# Substitutions in a minibinder against the ascorbate-specific PTS EIIA component

The target was the EIIA component of a bacterial ascorbate-specific phosphotransferase system (PTS): MLLTQMLDAGHVNFKERCADWQSAIRAGCEPLVASGAVDAAYADEIIASIEQYGPYIVIAPDIAMPHAQGNTTNVHQTAVSFMKVHKAVAFAADDRNKDARLFFTLASQNHEQHLENMSMLATMLDNEALIAELLTAQNNDDLRSIAAKFGI

The starting design was a 68-residue minibinder: MKSPAQKRRQKRNEKILQAFEIYQPGELKQFLEENAGSGGASSEALEEYKAEQAEYRQKLLRVLRKNQ

The predicted pose of the binder on its target:
């Protein structure tokens, strides 16, 4: 359901590469800005948070969950957006375990909705076969096929 | 002894918990902590805030543990 929801909302994009992790954060927010779920400044909040706390958003090799602290006026709808970057984005120059190709950007209006989306993502990302297929996806049609195959 | 897959899941879940803690209203937390020394309503508000955060953490932990 989560991947189907993102596809239906247009909260999906693909990039061949990003110049740096800051550019990747901005790129991952693009569908949410386009739909009005967040203001453009939301990406700046995420970047500032990563600069303050380190790359807490990289939760496993290849997988990032960009999000900022709460209490922001830049989030107008709770939403998740998926981006795949074909060339891995480095978050730490000397740690390839901090490289990411899959980005699940979270925008949350309150703690309960943040918990719900984090919980759905955590459950989805526990499926290693699903992750392997997401890493091969090239376009929205591939994602539709994956969503149907895994019932998400 | 955990398998390689179980070790990857454990480490990912640890990171998810760490990331979850970043989503907090930091200004509210700081305000409550600065005012807790006065006692009364300010101390009660801080304790309620902490209890609520602990409850959210426990809900996430239950989700993460169902896969162990």
């Amino acid at each position: 359901m989560l991947l189907t929801q993102m596809l239906d909302a247009g909260h999906v994009n693909f990039k061949e590469r990003c110049a740096d992790w800051q550019s990747a954060i901005r790129a991952g927010c693009e569908p949410l800005v386009a739909s009005g779920a967040v203001d453009a400044a939301y990406a700046d909040e995420i970047i500032a948070s990563i600069e303050q706390y380190g790359p807490y958003i990289v939760i496993a090799p290849d997988i990032a969950m960009p999000h900022a602290q709460g209490n922001t006026t830049n989030v107008h709808q709770t939403a998740v957006s998926f981006m795949k970057v074909h060339k891995a984005v480095a978050f730490a120059a000397d740690d390839r375990n901090k490289d990411a190709r899959l980005f699940f950007t979270l925008a949350s209006q309150n703690h309960e909705q943040h918990l719900e989306n984090m919980s759905m993502l955590a459950t989805m990302l526990d499926n290693e076969a699903l992750i392997a297929e997401l890493l091969t996806a090239q376009n929205n049609d591939d994602l539709r096929s994956i969503a149907a195959k895994f019932g998400i | 002894m955990k398998s390689p897959a179980q070790k990857r899941r454990q480490k990912r879940n640890e990171k998810i918990l760490q990331a979850f803690e970043i989503y907090q209203p930091g200004e509210l937390k700081q305000f409550l902590e600065e005012n807790a020394g006065s006692g009364g309503a300010s101390s009660e508000a801080l304790e309620e805030y902490k209890a609520e955060q602990a409850e959210y953490r426990q809900k996430l932990l239950r989700v993460l543990r169902k896969n162990q």

The site on the target combined loops, carrying Tyr56, Ile59, Ala60 and the stretch from Met65 to Asn71, with a helical surface. That surface ran from His111 and His114, past the hydrophobic Leu115, Met118 and Leu125, to the acidic Asp126 and Glu128. The binder faced it with two helices.

All structures and effects on binding here are a model's predictions, presumably reasonable but never measured. Each candidate was built on and compared with the best design so far, called the template.

## R12E

R12E made predicted affinity much lower. In the first helix, binder Arg12 had lain against target Ile59, Ala60 and Leu125 and formed a salt bridge with Asp126. With glutamate, the binder could not be placed reliably. Swapping an attractive charge for a repulsive one beside Asp126 was the likely cause.

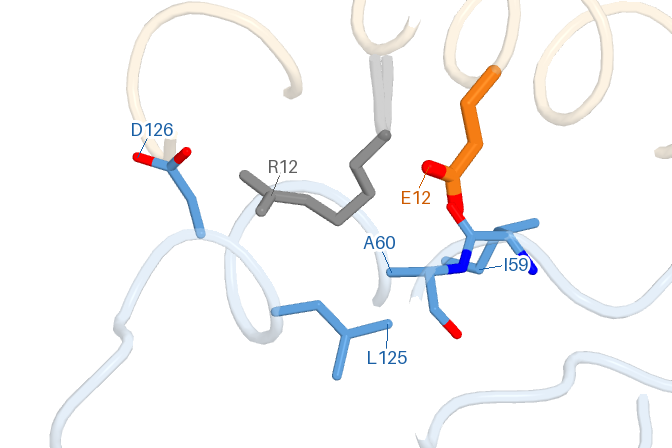
R12E overlaid on the template's pose near Ile59, Ala60, Leu125 and Asp126, with the old side chain gray, the new one orange and target residues blue. These views use one predicted model apiece and draw its polar contacts as dashes; only those that persist from model to model count as bonds in the text.

## Q53K and L60E

Predicted affinity was much lower with Q53K and L60E, both in the second helix. Binder Gln53 had hydrogen-bonded to target His111, and binder Leu60 had rested on target Leu115. No dependable binding mode emerged. A carboxylate against a hydrophobic patch is usually costly, but either substitution could have been responsible.

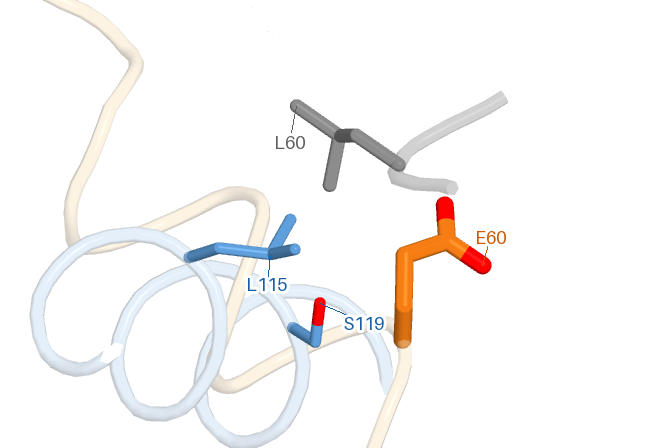
L60E overlaid on the template's pose beside target Leu115 and Ser119.

## K15N

K15N gave higher predicted affinity and became the template. Binder Lys15 had touched target Ile59, but its positive charge sat close to target Lys98. Asparagine kept the Ile59 contact and added a hydrogen bond to that residue's backbone. A short, neutral amide probably suited this loop because it removed the repulsion while pairing with an exposed backbone group.

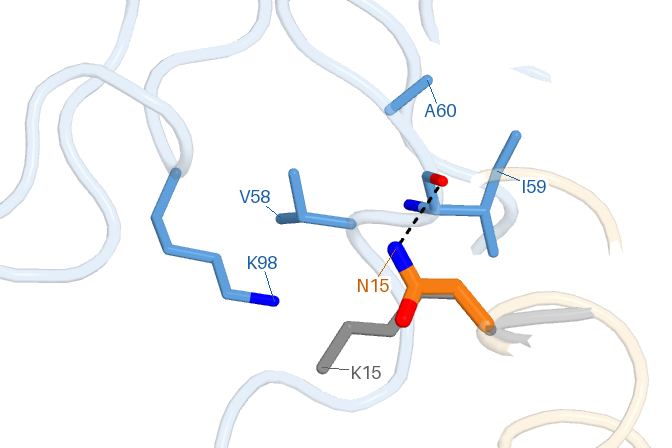
K15N beside target Val58, Ile59, Ala60 and Lys98.

## R12Y and L60F

Combining R12Y with L60F left predicted affinity much lower. Binder Tyr12 gave up the salt bridge and the contacts with target Ile59 and Ala60, instead hydrogen-bonding to the backbone of Ala122 and Asp126. Binder Phe60 extended leucine's contacts with target Leu115 and Met118 to Ser119 and Ala122. The pose shifted, suggesting that the new contacts came at the expense of the original fit.

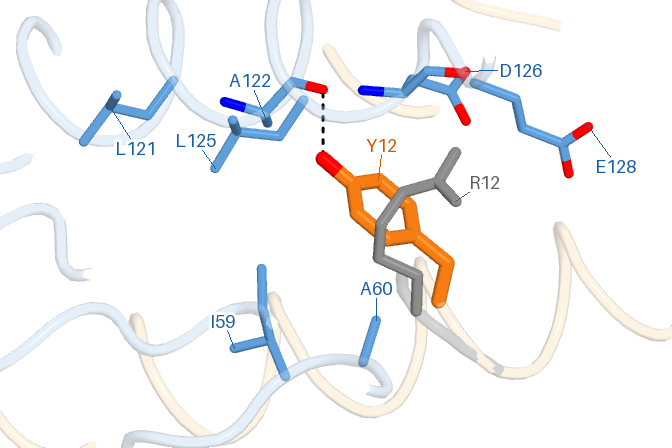
R12Y among target Ile59, Ala60, Ala122, Leu125 and Asp126.

## A19L and F20H

The candidate carrying A19L and F20H had much lower predicted affinity. Binder Ala19 had sat against target Tyr56, with a backbone hydrogen bond to His67, while binder Phe20 had covered target His111, His114, Leu115 and Met118. The model could not settle on a placement. Crowding at position 19 or a more polar ring at position 20 might have explained this.

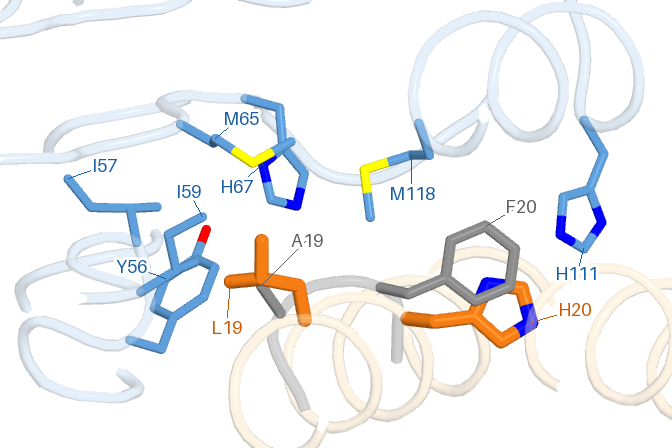
A19L and F20H near target Tyr56, Ile59, Met65, His67, His111 and Met118.

## R9M and Q24N

With R9M and Q24N, predicted affinity dropped sharply. Binder Met9 still touched target Asp126 but could not form arginine's salt bridge. Binder Asn24 hydrogen-bonded to target His111, where glutamine had only grazed Gln69 and Gly70. The lost charge pair may have contributed, though these contacts did not explain so large a drop.

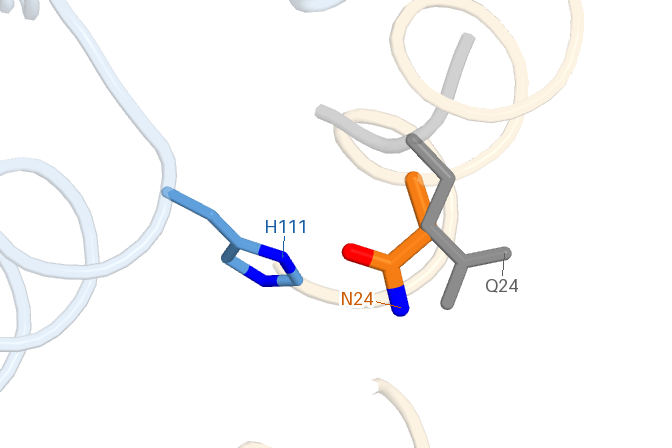
Q24N beside target His111.

## P25E and Y56D

P25E with Y56D raised predicted affinity, and this candidate became the template, retaining Asn15. Binder Pro25 had touched target Asn71, whereas glutamate only brushed target Tyr53. In the second helix, binder Tyr56 had contacted target His111, Glu112 and Leu115, and aspartate kept only Leu115.

Nearby, binder Ile22 gained a backbone hydrogen bond to target Gln69 and binder Glu27 reached His111, while binder Ala19 and Tyr23 each lost a hydrogen bond. Removing a rigid proline or a bulky ring may have let the binder settle differently against the loops, but neither substitution was tested alone.

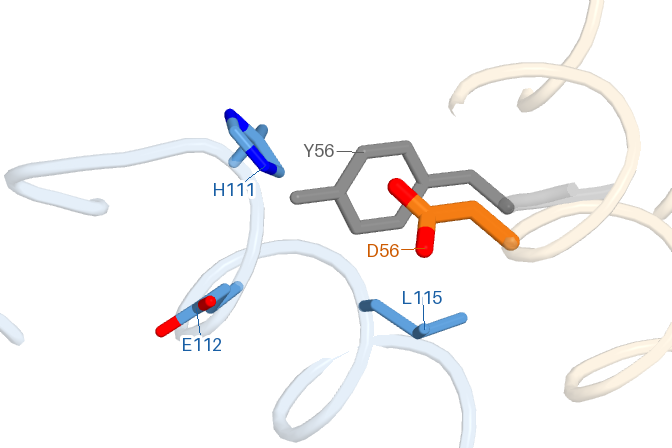
Y56D near target His111, Glu112 and Leu115.

## A5E and K50L

A5E and K50L left predicted affinity about the same, so the template was kept. Binder Ala5 had scarcely reached target Glu128, and glutamate put a like charge near it, apparently at little cost. Binder position 50 made no consistent target contact as lysine or leucine.

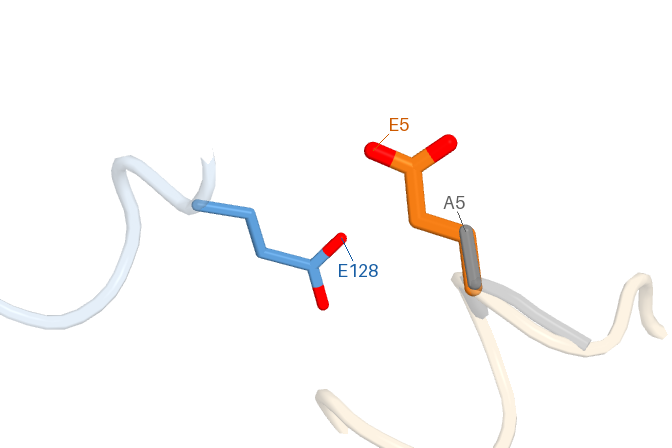
A5E beside target Glu128.

## F20Y

Predicted affinity was essentially unchanged by F20Y. Binder Tyr20 met target His114, Leu115 and Met118 just as phenylalanine had. The shared ring presumably did the work, with the hydroxyl tolerated but finding no partner.

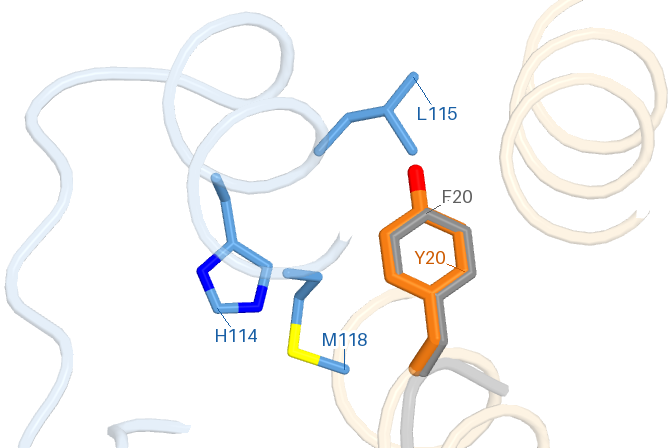
F20Y against target His114, Leu115 and Met118.

## R12E and F20W

R12E together with F20W lowered predicted affinity. Binder Glu12 touched only target Ala60, losing Ile59, Leu125 and the Asp126 salt bridge. Binder Trp20 kept phenylalanine's three partners. Given the earlier result for R12E alone, the charge reversal was the likelier cause, leaving tryptophan's own effect uncertain.

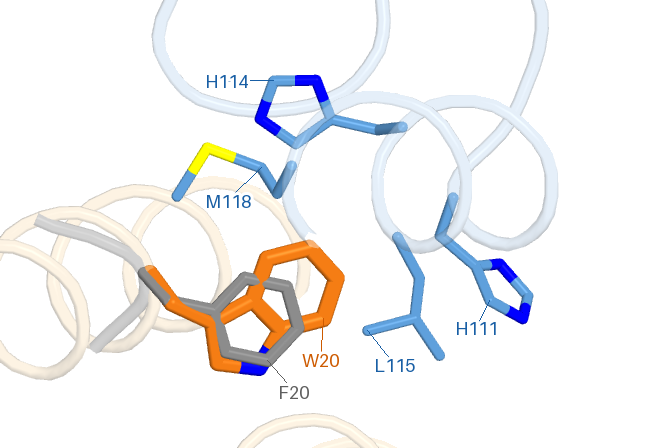
F20W near target His111, His114, Leu115 and Met118.

## E27Q and Q30R

The pair E27Q and Q30R made no clear difference to predicted affinity. Binder Gln27 only skimmed target His111, which glutamate had contacted. Binder Arg30 exchanged glutamine's contact with target Gly70 for a hydrogen bond to the Asn71 backbone. Binder Glu52 also reached His111, but came near the like-charged target Glu112. Gains and losses may have cancelled.

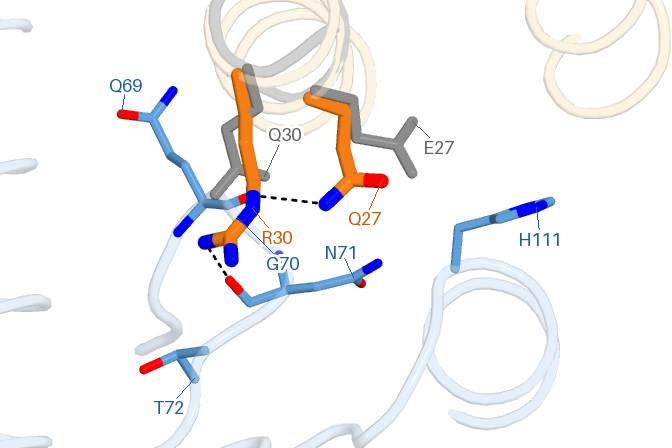
E27Q and Q30R near target Gln69, Gly70, Asn71, Thr72 and His111.

## G26M

After G26M, predicted affinity stayed level. Binder Gly26 had hardly met target Gln69, while methionine lay against both Gln69 and Tyr53. However, binder Ile22 lost its backbone hydrogen bond, and binder Ala19 and Gln30 lost contacts. Filling this space seemed to trade one set of interactions for another.

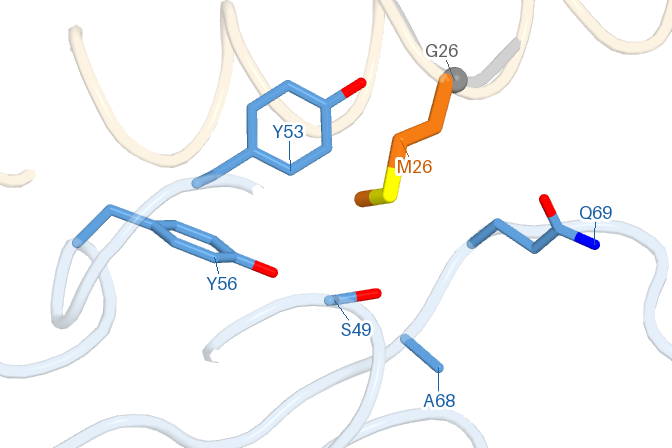
G26M near target Ser49, Tyr53, Tyr56, Ala68 and Gln69.

## A19K and V63E

Predicted affinity fell steeply with A19K and V63E. Binder Lys19 reached beyond target Tyr56 to Ile59, Met65 and Met118, hydrogen-bonding to His67 and the Met65 backbone. Binder Glu63 touched target Ser119, as valine had. Burying a charge among largely hydrophobic residues could have cost more than those bonds repaid, although the glutamate may have shared the blame.

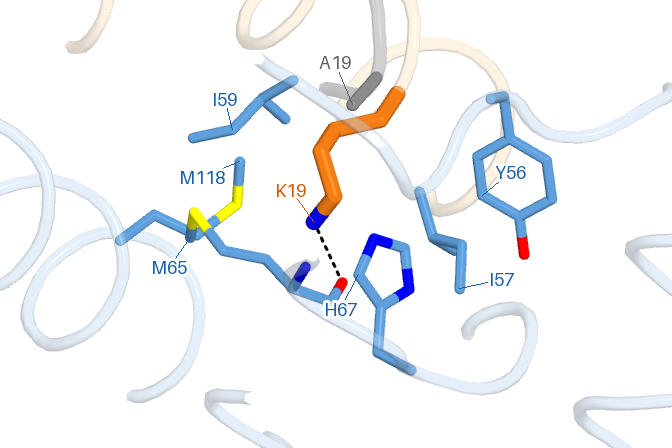
A19K among target Tyr56, Ile59, Met65, His67 and Met118.

## R9Q and E52Y

R9Q and E52Y produced similar predicted affinity to the template. Binder Gln9 replaced the salt bridge to target Asp126 with a hydrogen bond. Binder Tyr52 touched and hydrogen-bonded to target His111, where glutamate had made no lasting contact. Either a neutral polar group sufficed at position 9, or the tyrosine made up for it.

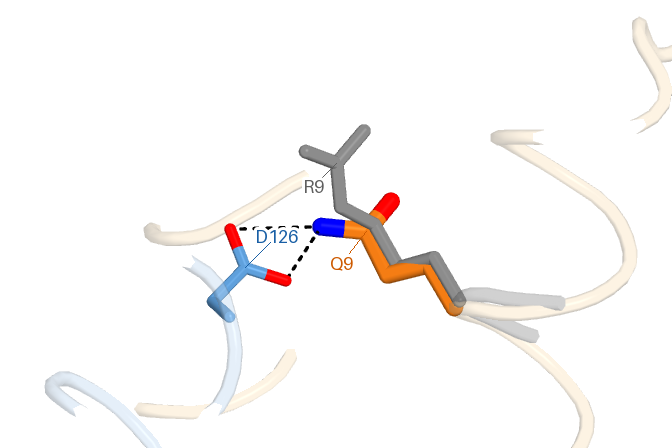
R9Q beside target Asp126.

## N13H

N13H had little effect on predicted affinity. Binder Asn13 had not consistently reached the target, whereas histidine hydrogen-bonded to target Asp126. Binder Arg9 lost its salt bridge to the same carboxylate, suggesting that one partner had simply displaced another.

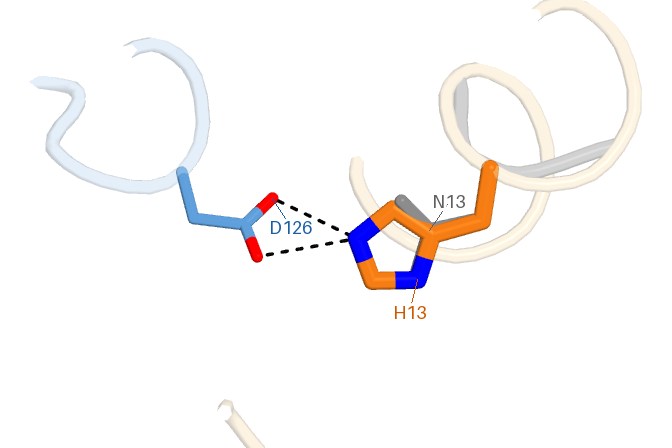
N13H beside target Asp126.

## K59R

With K59R, predicted affinity held steady. In the second helix, binder Arg59 leaned on target Leu115 as lysine had. Both residues offer a long aliphatic stem and a positive tip, which probably made them interchangeable here.

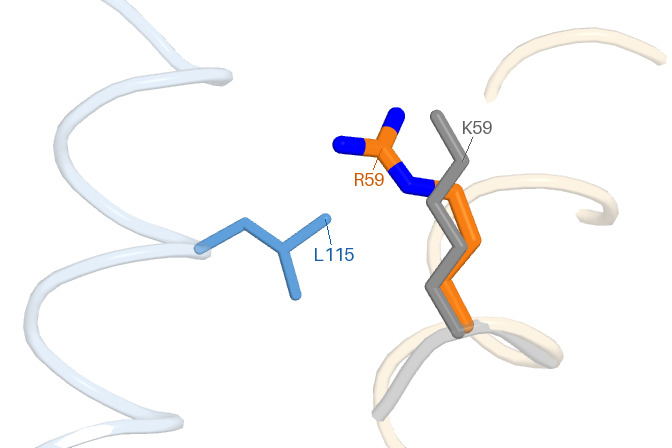
K59R beside target Leu115.

## E27R and Q30R

E27R with Q30R brought no appreciable change in predicted affinity. Binder Arg27 kept the contact with target His111 and added Gly70 and Asn71. Binder Arg30, replacing a glutamine that touched Gly70, formed a salt bridge with target Glu45 and hydrogen bonds to the backbone of Gly70 and Asn71. Polar contacts at an interface's edge compete with water, which may be why they added so little.

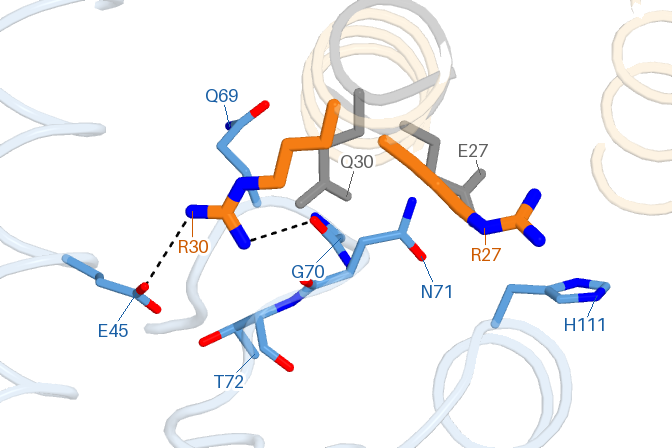
E27R and Q30R near target Glu45, Gly70, Asn71, Thr72 and His111.

## A19Q and I22V

Predicted affinity was lower for A19Q with I22V. Binder Gln19 extended past target Tyr56 to Met65 and His67, hydrogen-bonding to the Met65 backbone. Binder Val22 kept isoleucine's contacts with target Tyr53, Tyr56 and Gln69 but lost the backbone hydrogen bond to Gln69. Extra bulk at position 19 might again have been unwelcome, though the trimming at position 22 could also have mattered.

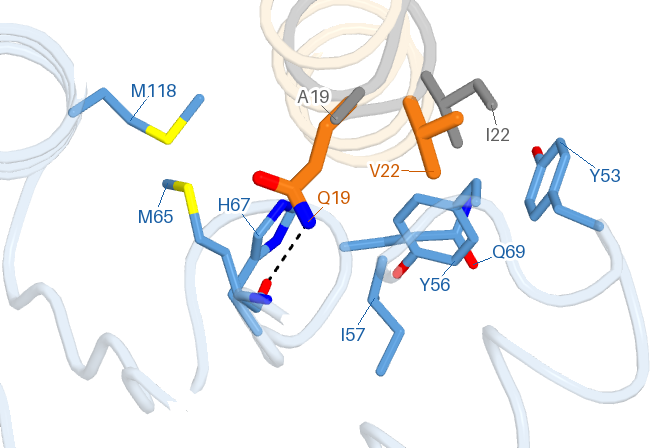
A19Q and I22V near target Tyr53, Tyr56, Met65, His67 and Gln69.

## A5E

On its own, A5E left predicted affinity about where it was. Binder Glu5 again sat near target Glu128, which alanine had only grazed. Unlike position 12, this peripheral spot tolerated a like charge, probably because solvent screened it.

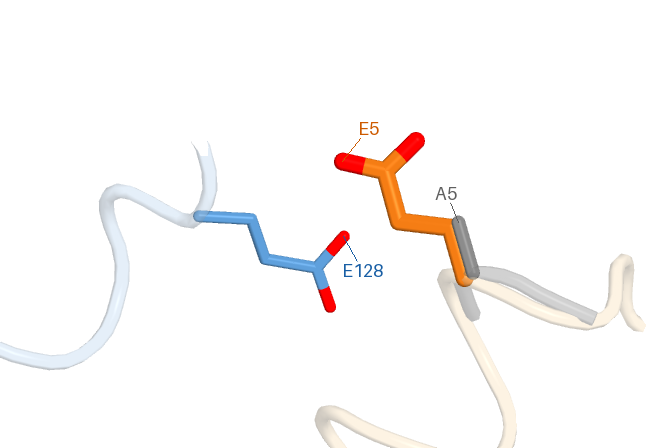
A5E next to target Glu128.

## What the target wants from a binder

The best design carried K15N, P25E and Y56D, and its predicted affinity was much higher than that of the starting design: MKSPAQKRRQKRNENILQAFEIYQEGELKQFLEENAGSGGASSEALEEYKAEQAEDRQKLLRVLRKNQ

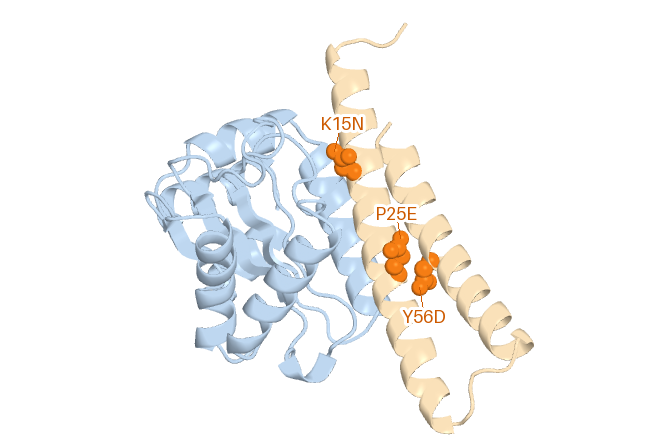
The final complex, with the target pale blue, the binder pale orange and the side chains that differ from the start as orange spheres.

The predictions favored an interface carried mainly by the binder's first helix. Arginine was preferred at position 12, where it spanned target Ile59, Ala60 and Leu125 and paired with Asp126. Binder Arg8 and Arg9 added salt bridges to target Glu128 and Asp126, although Arg9 appeared more replaceable. Position 15 favored neutral asparagine over lysine, with a hydrogen bond to the target Ile59 backbone.

Further along, phenylalanine or tyrosine suited binder position 20, against target His114, Leu115 and Met118. Binder Ile16, Ile22 and Tyr23 supplied the surrounding packing, though none was varied alone. Position 19 seemed best kept small: every larger residue came with lower predicted affinity, but always alongside a second substitution. Binder Glu25 and Asp56 were favored as a pair.

The predictions argued against an acid at position 12 and, less firmly, against charges at positions 19, 60 and 63 or a bulky ring at 60. Extra contacts from positions 13, 26, 27 and 30 brought no clear predicted gain.